The starting design is an 82-residue minibinder against a GNAT family acetyltransferase from Sphingomonadaceae (the target sequence may be just one domain of the protein). All structures here are computed, and every verdict on binding comes from a predicted interface score, with nothing measured.

Target sequence: MAEIEYHSITEENAALLDTIAKGVYEAPVREDFLAACLANPHQFLIVAVADGAVVGKAQAYIFHFPEKPAETYIEEIDVAKKWRRQGVATGLMEAVGAEGKKRGIAEYWLVTEKGNKGARALYERKAHRHEKSVWYEFYC

Starting design: GMEDYLNELARILQALFPGVRLAVFKLTPEDLASLPDNFGDDDEDVYLVAITYPDGEVQKIYFAGSDDEEEVAEILEESVNR

The predicted pose of the binder on its target:
């Protein structure tokens, strides 16, 4: 039976990203882009590994504030189609939480679309709080 | 649609890999609510393909009605040709 392992990506284990299941990333991982990610102390990447391949990922960022404790933001969770609906996304969220906890961060958050009822059901079951938001984008 | 496509694909793959069994199920809303993480579009049909190998191991793969048929076929072909 396949076991799913969850890893925080560092320079030491970055070779895990040499084998990625279809659909986890929209484009191939570039070494120069990955190096920039690994050099940034305010982000981290959790991967799910099964059958010798990365089958899911969670991209997370750390926000520091001058008046309150730091928070982890999950920018994106992706799971390969073959592995969807089998608990991988839940495991990725738990691993993000555990990594944040190692760093002294007590809370993480994410934003999802209103129409994503399946994901919202999971999030609302696990979350201690949720709110409605509006997304705005501006040019510089 | 996707249910008919999956049934036909299962029939073809089962003929090509006679030691493997494929079963296709359309999930009910209750089934969907019981899944550990059901990330997907609202009101979209979801299908389970259960693959039983000669050693008795079962692999479960879920597809949405809106999934790309070529990608579905690639995933299933890879999974039966383990």
């Amino acid at each position: 039976m396949a076991e799913i392992e969850y890893h925080s990506i560092t320079e030491e284990n970055a070779a895990l990203l040499d084998t990625i299941a279809k659909g986890v990333y929209e484009a191939p991982v570039r070494e120069d882009f990955l190096a920039a990610c690994l050099a940034n102390p305010h982000q981290f990447l959790i991967v799910a590994v099964a059958d010798g391949a990365v089958v899911g990922k969670a991209q997370a960022y750390i926000f520091h504030f001058p008046e309150k404790p730091a928070e982890t933001y999950i920018e994106e969770i992706d799971v390969a189609k073959k592995w969807r609906r089998q608990g991988v996304a839940t495991g990725l969220m738990e691993a993000v939480g555990a990594e944040g906890k190692k760093r002294g961060i007590a809370e993480y958050w994410l934003v999802t679309e209103k129409g994503n009822k399946g994901a919202r059901a999971l999030y609302e079951r696990k979350a201690h709080r949720h709110e409605k938001s509006v997304w705005y984008e501006f040019y510089c | 649609g996707m249910e008919d496509y999956l049934n036909e694909l299962a029939r073809i793959l089962q003929a090509l890999f006679p030691g493997v069994r494929l079963a296709v199920f359309k999930l009910t809303p209750e089934d969907l609510a019981s899944l550990p993480d059901n990330f997907g579009d609202d009101d979209e049909d979801v299908y389970l393909v259960a693959i039983t190998y000669p050693d008795g191991e079962v692999q479960k793969i879920y597809f949405a009605g809106s999934d790309d048929e070529e990608e579905v076929a690639e995933i299933l072909e890879e999974s039966v040709n383990r």

The binder sits on the target in two ways. Its loop from L35 to D42 lies across the target's R85 to T90 and reaches a helix carrying A119, L122 and Y123. Alongside, its third strand and third helix cover the target's K81, K82, R85 and Q86. Each mutant is compared with the parent sequence, meaning the best design up to that point.

## Mutant 1: D37N

The binder's loop residue D37 hydrogen bonds to the target backbone from R85 through T90. Changing it to asparagine is predicted to diminish binding. The mutant has no reliable pose, but the charge probably matters: a carboxylate can accept bonds from several backbone NH groups at once, which a neutral amide does less well.

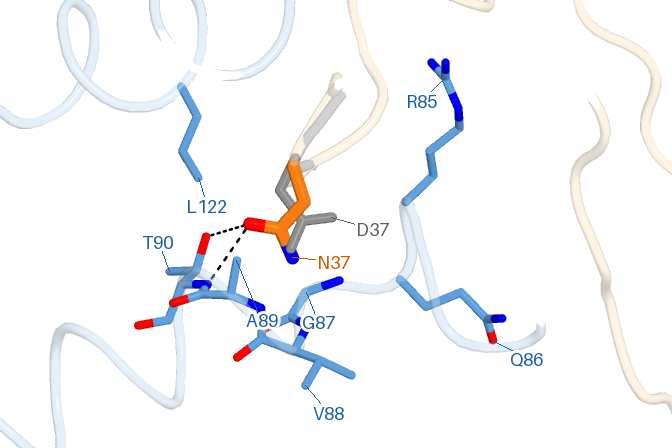
D37N beside target R85 to T90 and L122, with the old side chain in gray, the new one in orange and target residues in blue. Each close-up shows one of several predicted models, with close polar atoms joined by dashes; the text counts only contacts that most of the models share.

## Mutant 2: I75E

I75, in the binder's third helix, rests against target K81 and K82. With glutamate there, predicted affinity is much lower and the placement is uncertain. An acid looks attractive beside two lysines, but isoleucine may be serving their hydrocarbon stems more than their charged tips.

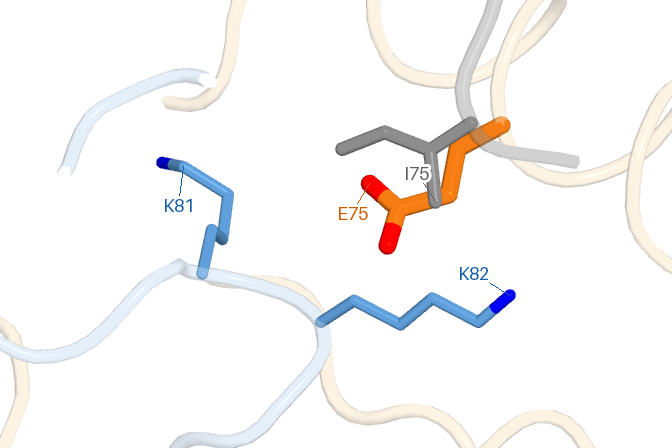
I75E with target K81 and K82.

## Mutant 3: I75Q

Glutamine tests the same contact with the two target lysines, this time without a charge. It is far inferior by the score, again without a dependable pose. Since both polar replacements fare badly, lost hydrophobic packing is a likelier explanation than charge alone.

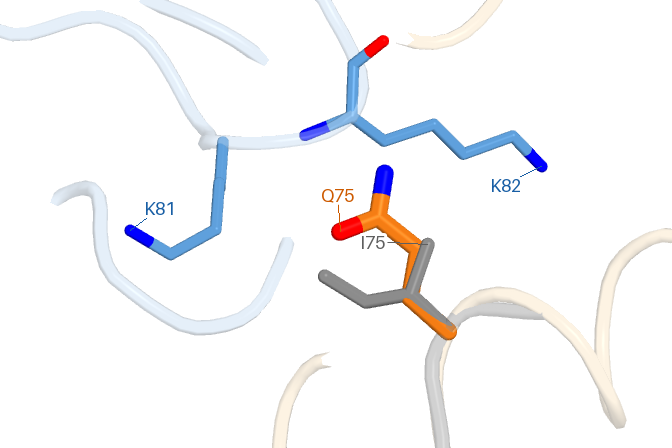
I75Q laid onto the parent's pose, with target K81 and K82.

## Mutant 4: I75V

Valine keeps the branched, nonpolar character that I75 presents to target K81 and K82, but is one carbon shorter. Predicted affinity is lower, though the drop is smaller than with the polar residues. The pose is unresolved, so I can only infer that reach matters as well as hydrophobicity.

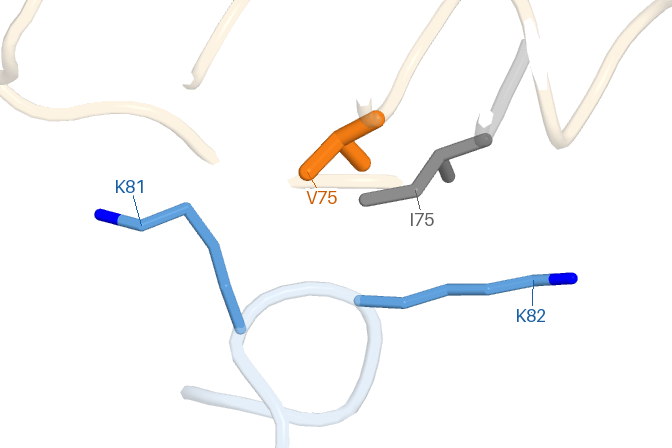
I75V next to target K81 and K82.

## Mutant 5: I61E

I61, on the binder's third strand, lies against target K82. Glutamate here is predicted to diminish binding sharply. No trustworthy pose emerges, but the edit plausibly removes nonpolar support for the lysine and puts a charge where the binder prefers to pack.

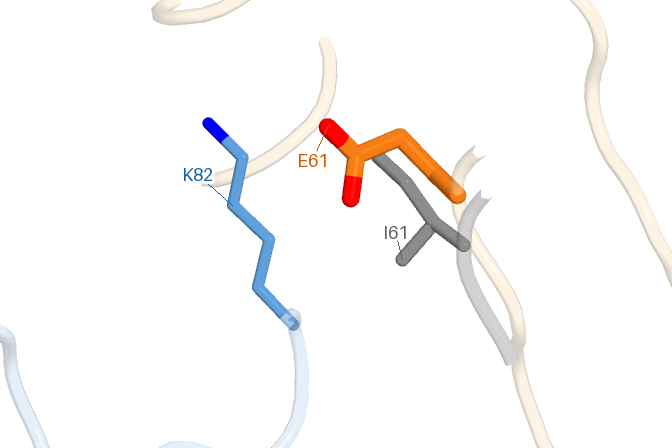
I61E with target K82.

## Mutant 6: K60P

The binder's K60, also on the third strand, hydrogen bonds through its backbone to target Q86. Proline is predicted to boost binding, so K60P enters the parent sequence. The bond to Q86 survives, while binder F39 loses contact with target Y123. The contacts don't explain the gain; a stiffer backbone or one less positive charge near a basic surface might.

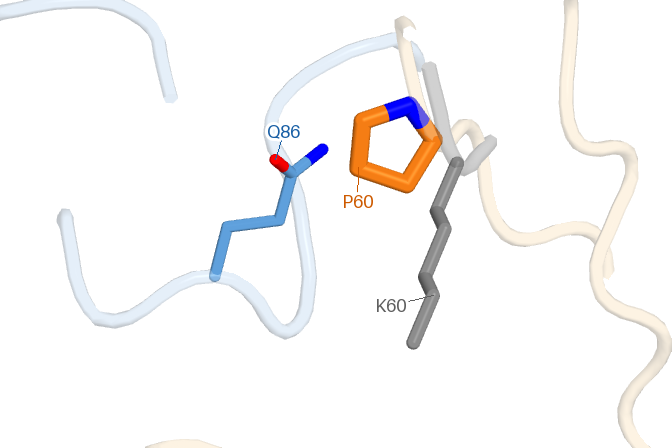
K60P with target Q86.

## Mutant 7: N38D

In the parent sequence, binder N38 touches and hydrogen bonds to target R85. The aspartate mutant is superior by the score and is carried forward.

The loop rearranges. D38 now bonds to the target backbone from R85 through A89, largely the site D37 held at the start, and its own backbone bonds to target R125. D37 leaves G87, gains a backbone bond to T90 and forms salt bridges with target R125 and K126. The likely benefit is a division of labor, with one acid in the backbone cradle and the other free to pair with basic side chains.

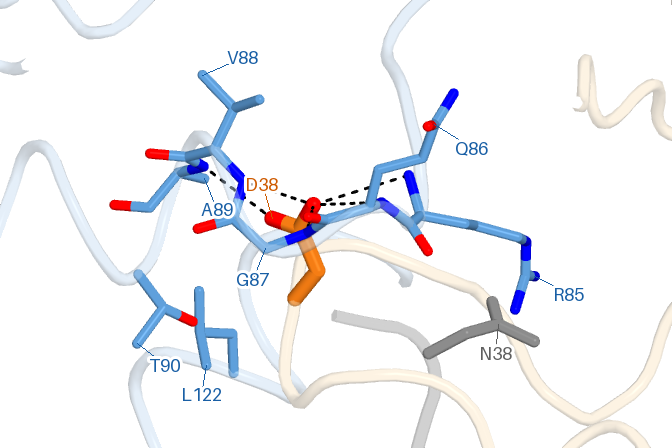
N38D with target R85 to T90 and L122, the old binder laid onto the new pose.

## Mutant 8: G40P

The binder's G40 makes a backbone-to-backbone hydrogen bond with target G118. Proline leaves predicted affinity far lower. P40 only grazes target R85, D37 loses its bonds to target T90 and K126, and D38 loses its bond to A89. Proline has no backbone NH and little freedom, so it probably cannot follow the path glycine takes.

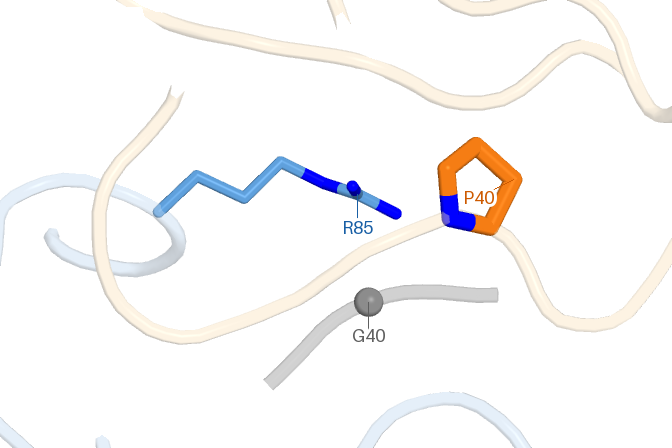
G40P near target R85, the old binder laid onto the new pose.

## Mutant 9: Y62W

Y62, on the binder's third strand, leans on target R85 and Q86. Tryptophan is inferior by the score. It touches the same two residues, but binder D41 loses its backbone bond to R85 and binder Q59 comes off target K82. The larger ring may nudge its neighbors away without gaining a new partner.

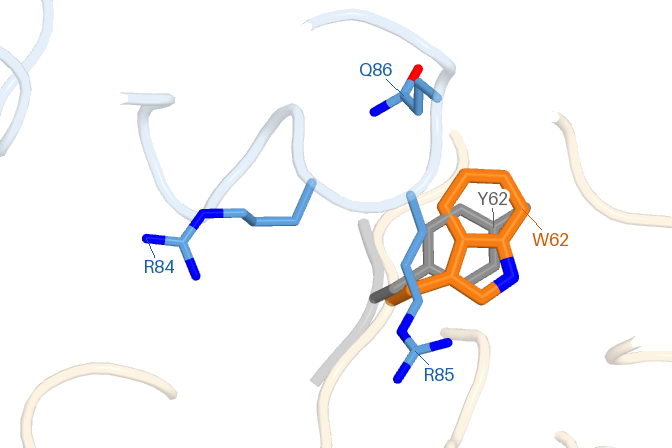
Y62W with target R84, R85 and Q86.

## Mutant 10: D38E

Binder D38 sits in the cradle formed by the target backbone from R85 to A89. Lengthening it to glutamate is predicted to diminish binding greatly. E38 merely brushes target R85, G118, L122 and R125, while D37 returns to G87 and gives up both salt bridges. The charge is unchanged, so the extra carbon probably spoils the fit.

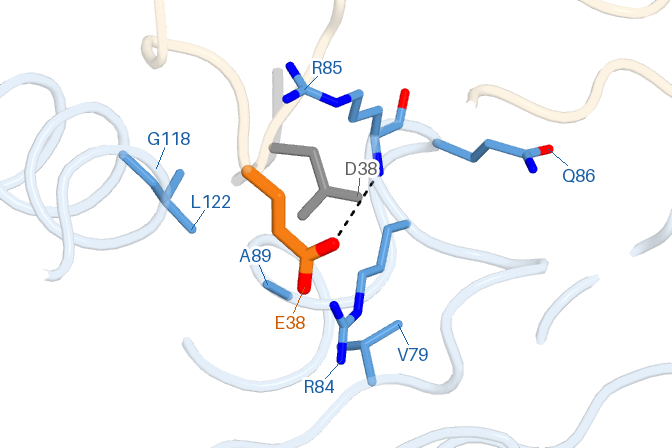
D38E among target V79, R84, R85, Q86, A89, G118 and L122.

## Mutant 11: G40R

Arginine replaces the binder glycine whose backbone bonds to target G118. Predicted affinity is lower. That bond persists, but R40 lies close to the like-charged target R125. Binder L35 and D41 lose contacts with target R85, although binder E78 gains a salt bridge to target K22. Repulsion may contribute, and taken with G40P, the result suggests this spot favors a small, flexible residue.

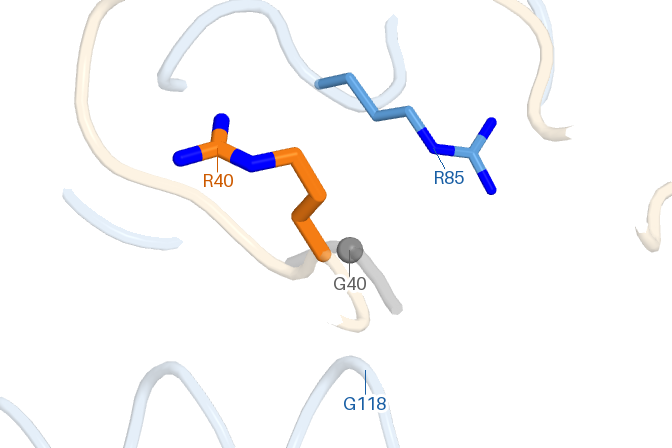
G40R with target R85 and G118.

## Mutant 12: I61F

Phenylalanine offers a larger nonpolar group where binder I61 meets target K82. The mutant is inferior by the score. F61 still touches K82, but binder Q59 loses target K82 and W83, and L35 loses R85. With I61E in mind, the position seems to need isoleucine's compact shape as well as its hydrophobicity.

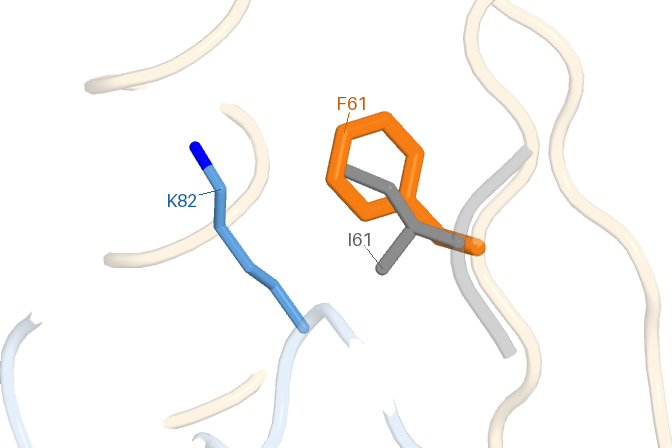
I61F against target K82.

## Mutant 13: S79A

S79, in the binder's third helix, hydrogen bonds to target K82. Removing its hydroxyl is predicted to diminish binding substantially. A79 has no lasting contact with the target, and binder Q59 slips off target W83. The serine probably holds the lysine's tip while I61 and I75 support its stem.

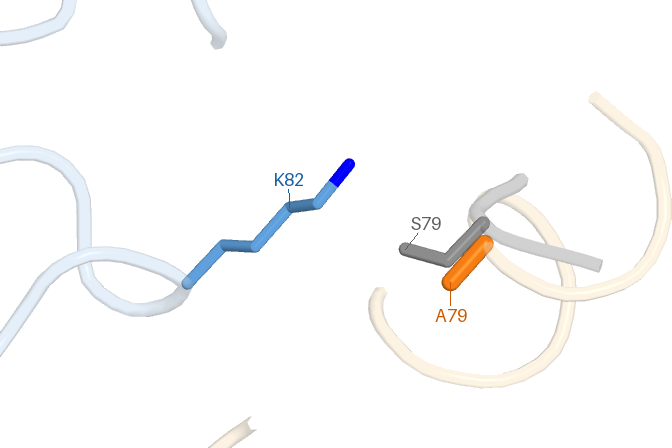
S79A with target K82.

## Mutant 14: D41N

The binder's D41 bonds through its backbone to target R85 and touches K117. With asparagine, predicted affinity is about the same, and the parent sequence keeps D41. N41 preserves both contacts, though binder Q59 loses target W83. Neither preserved contact needs a charge, which may explain the tolerance.

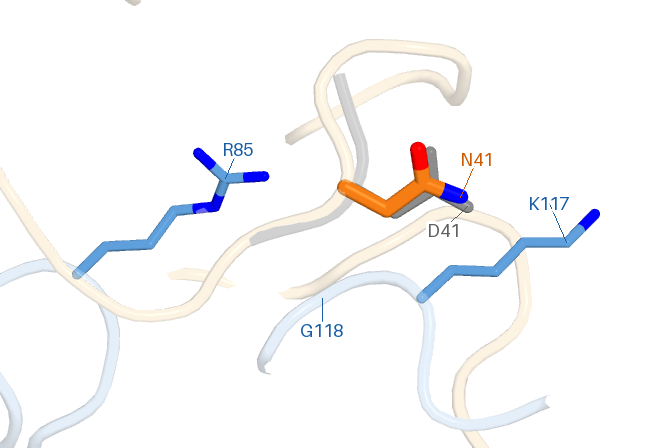
D41N with target R85, K117 and G118.

## Mutant 15: D42P

In the current parent sequence, binder D42 makes only glancing contact with target R85. Proline is predicted to boost binding, and D42P is kept. P42 settles against target A121, while binder D41 loses its backbone bond to R85 and Q59 loses W83. Trading a mostly idle acid for a small nonpolar contact, and perhaps a stiffer loop, likely outweighs those losses.

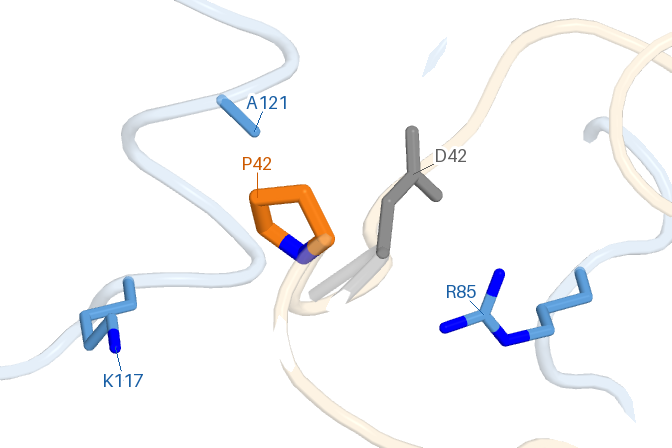
D42P with target R85, K117 and A121.

## Mutant 16: D38E

With P42 in place, glutamate again replaces the binder aspartate that bonds to the target backbone from R85 to A89. It is far inferior by the score. E38 touches target R84 and R85, but of those backbone bonds keeps only the one to R85. D37 loses target T90 and K126, and binder E71 loses its salt bridge to K81. The cradle appears sized for aspartate in both backgrounds.

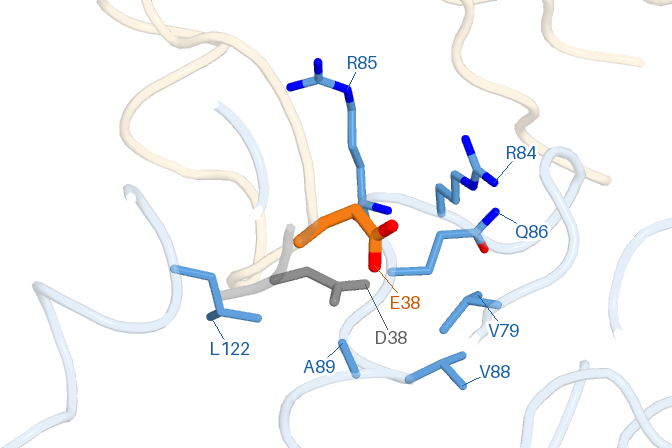
D38E among target V79, R84, R85, Q86, V88, A89 and L122.

## Mutant 17: F39D

The binder's F39 nestles among target I77, A89, A119, L122 and Y123. Aspartate is predicted to diminish binding. D39 reaches only L122, and binder D38 swaps its bond to the backbone of R85 for one to T90. However basic the surroundings, this pocket is hydrophobic, and a short acid presumably leaves it unfilled.

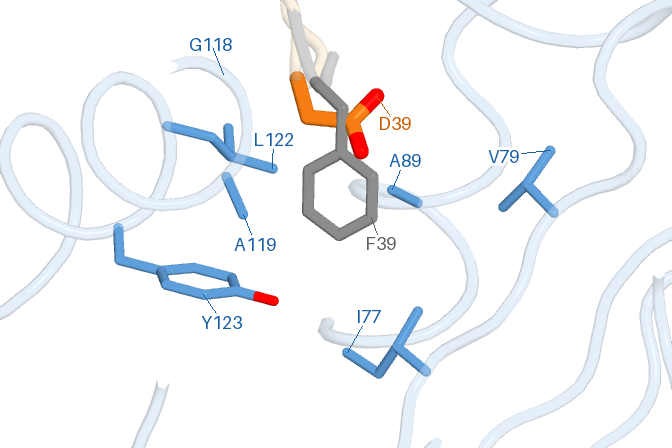
F39D with target I77, V79, A89, G118, A119, L122 and Y123.

## Mutant 18: D38Y

Tyrosine takes the place of binder D38 and its run of bonds to the target's R85 to A89 backbone. Predicted affinity is much lower. Y38 scarcely meets R85, and D37 moves back to G87, losing target T90, R125 and K126. A bulky neutral ring apparently cannot occupy a site that suits a short carboxylate.

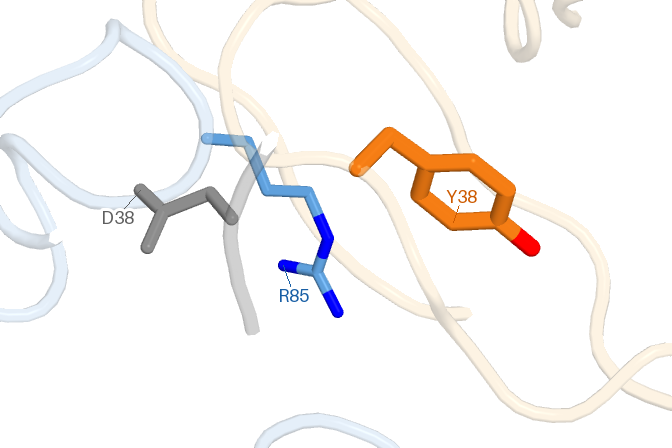
D38Y near target R85, the old binder laid onto the new pose.

## The best design and what the target wants

The best design is mutant 15, which combines K60P, N38D and D42P. It is far superior to the start by the score, and its interface is predicted with confidence.

Final sequence: GMEDYLNELARILQALFPGVRLAVFKLTPEDLASLPDDFGDPDEDVYLVAITYPDGEVQPIYFAGSDDEEEVAEILEESVNR

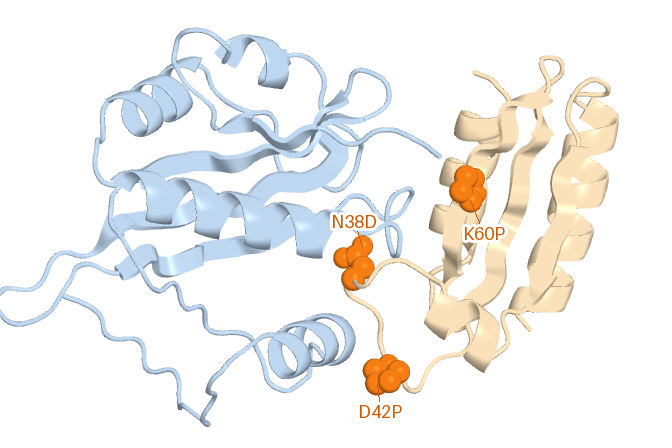
The final complex, with the target in pale blue, the binder in pale orange and side chains that differ from the start as orange spheres.

The predictions favor an aspartate at binder position 38, cradled by the target backbone from R85 to A89, and another at 37 to pair with target R125 and K126. Next come an aromatic F39 for the hydrophobic pocket, a flexible G40 against target G118, and P42 on A121. In the final model, binder D41 and D43 both form salt bridges with target K117, although position 41 tolerated asparagine before P42 was added.

On the other patch, the predictions favor isoleucines at binder 61 and 75 against the target's K81 and K82 pair, a serine hydroxyl at 79 for K82, proline at 60, and tyrosine at 62 over target R85 and Q86. Binder D67, E71 and E74 add salt bridges to target K81 and K22, but were not varied.

What the predictions disfavor is treating this basic surface as an invitation to put acids everywhere: they fare poorly at binder 39, 61 and 75. Also avoid longer or bulkier residues at 38, proline or arginine at 40, extra bulk at 61 or 62, a shorter side chain at 75, and loss of the hydroxyl at 79.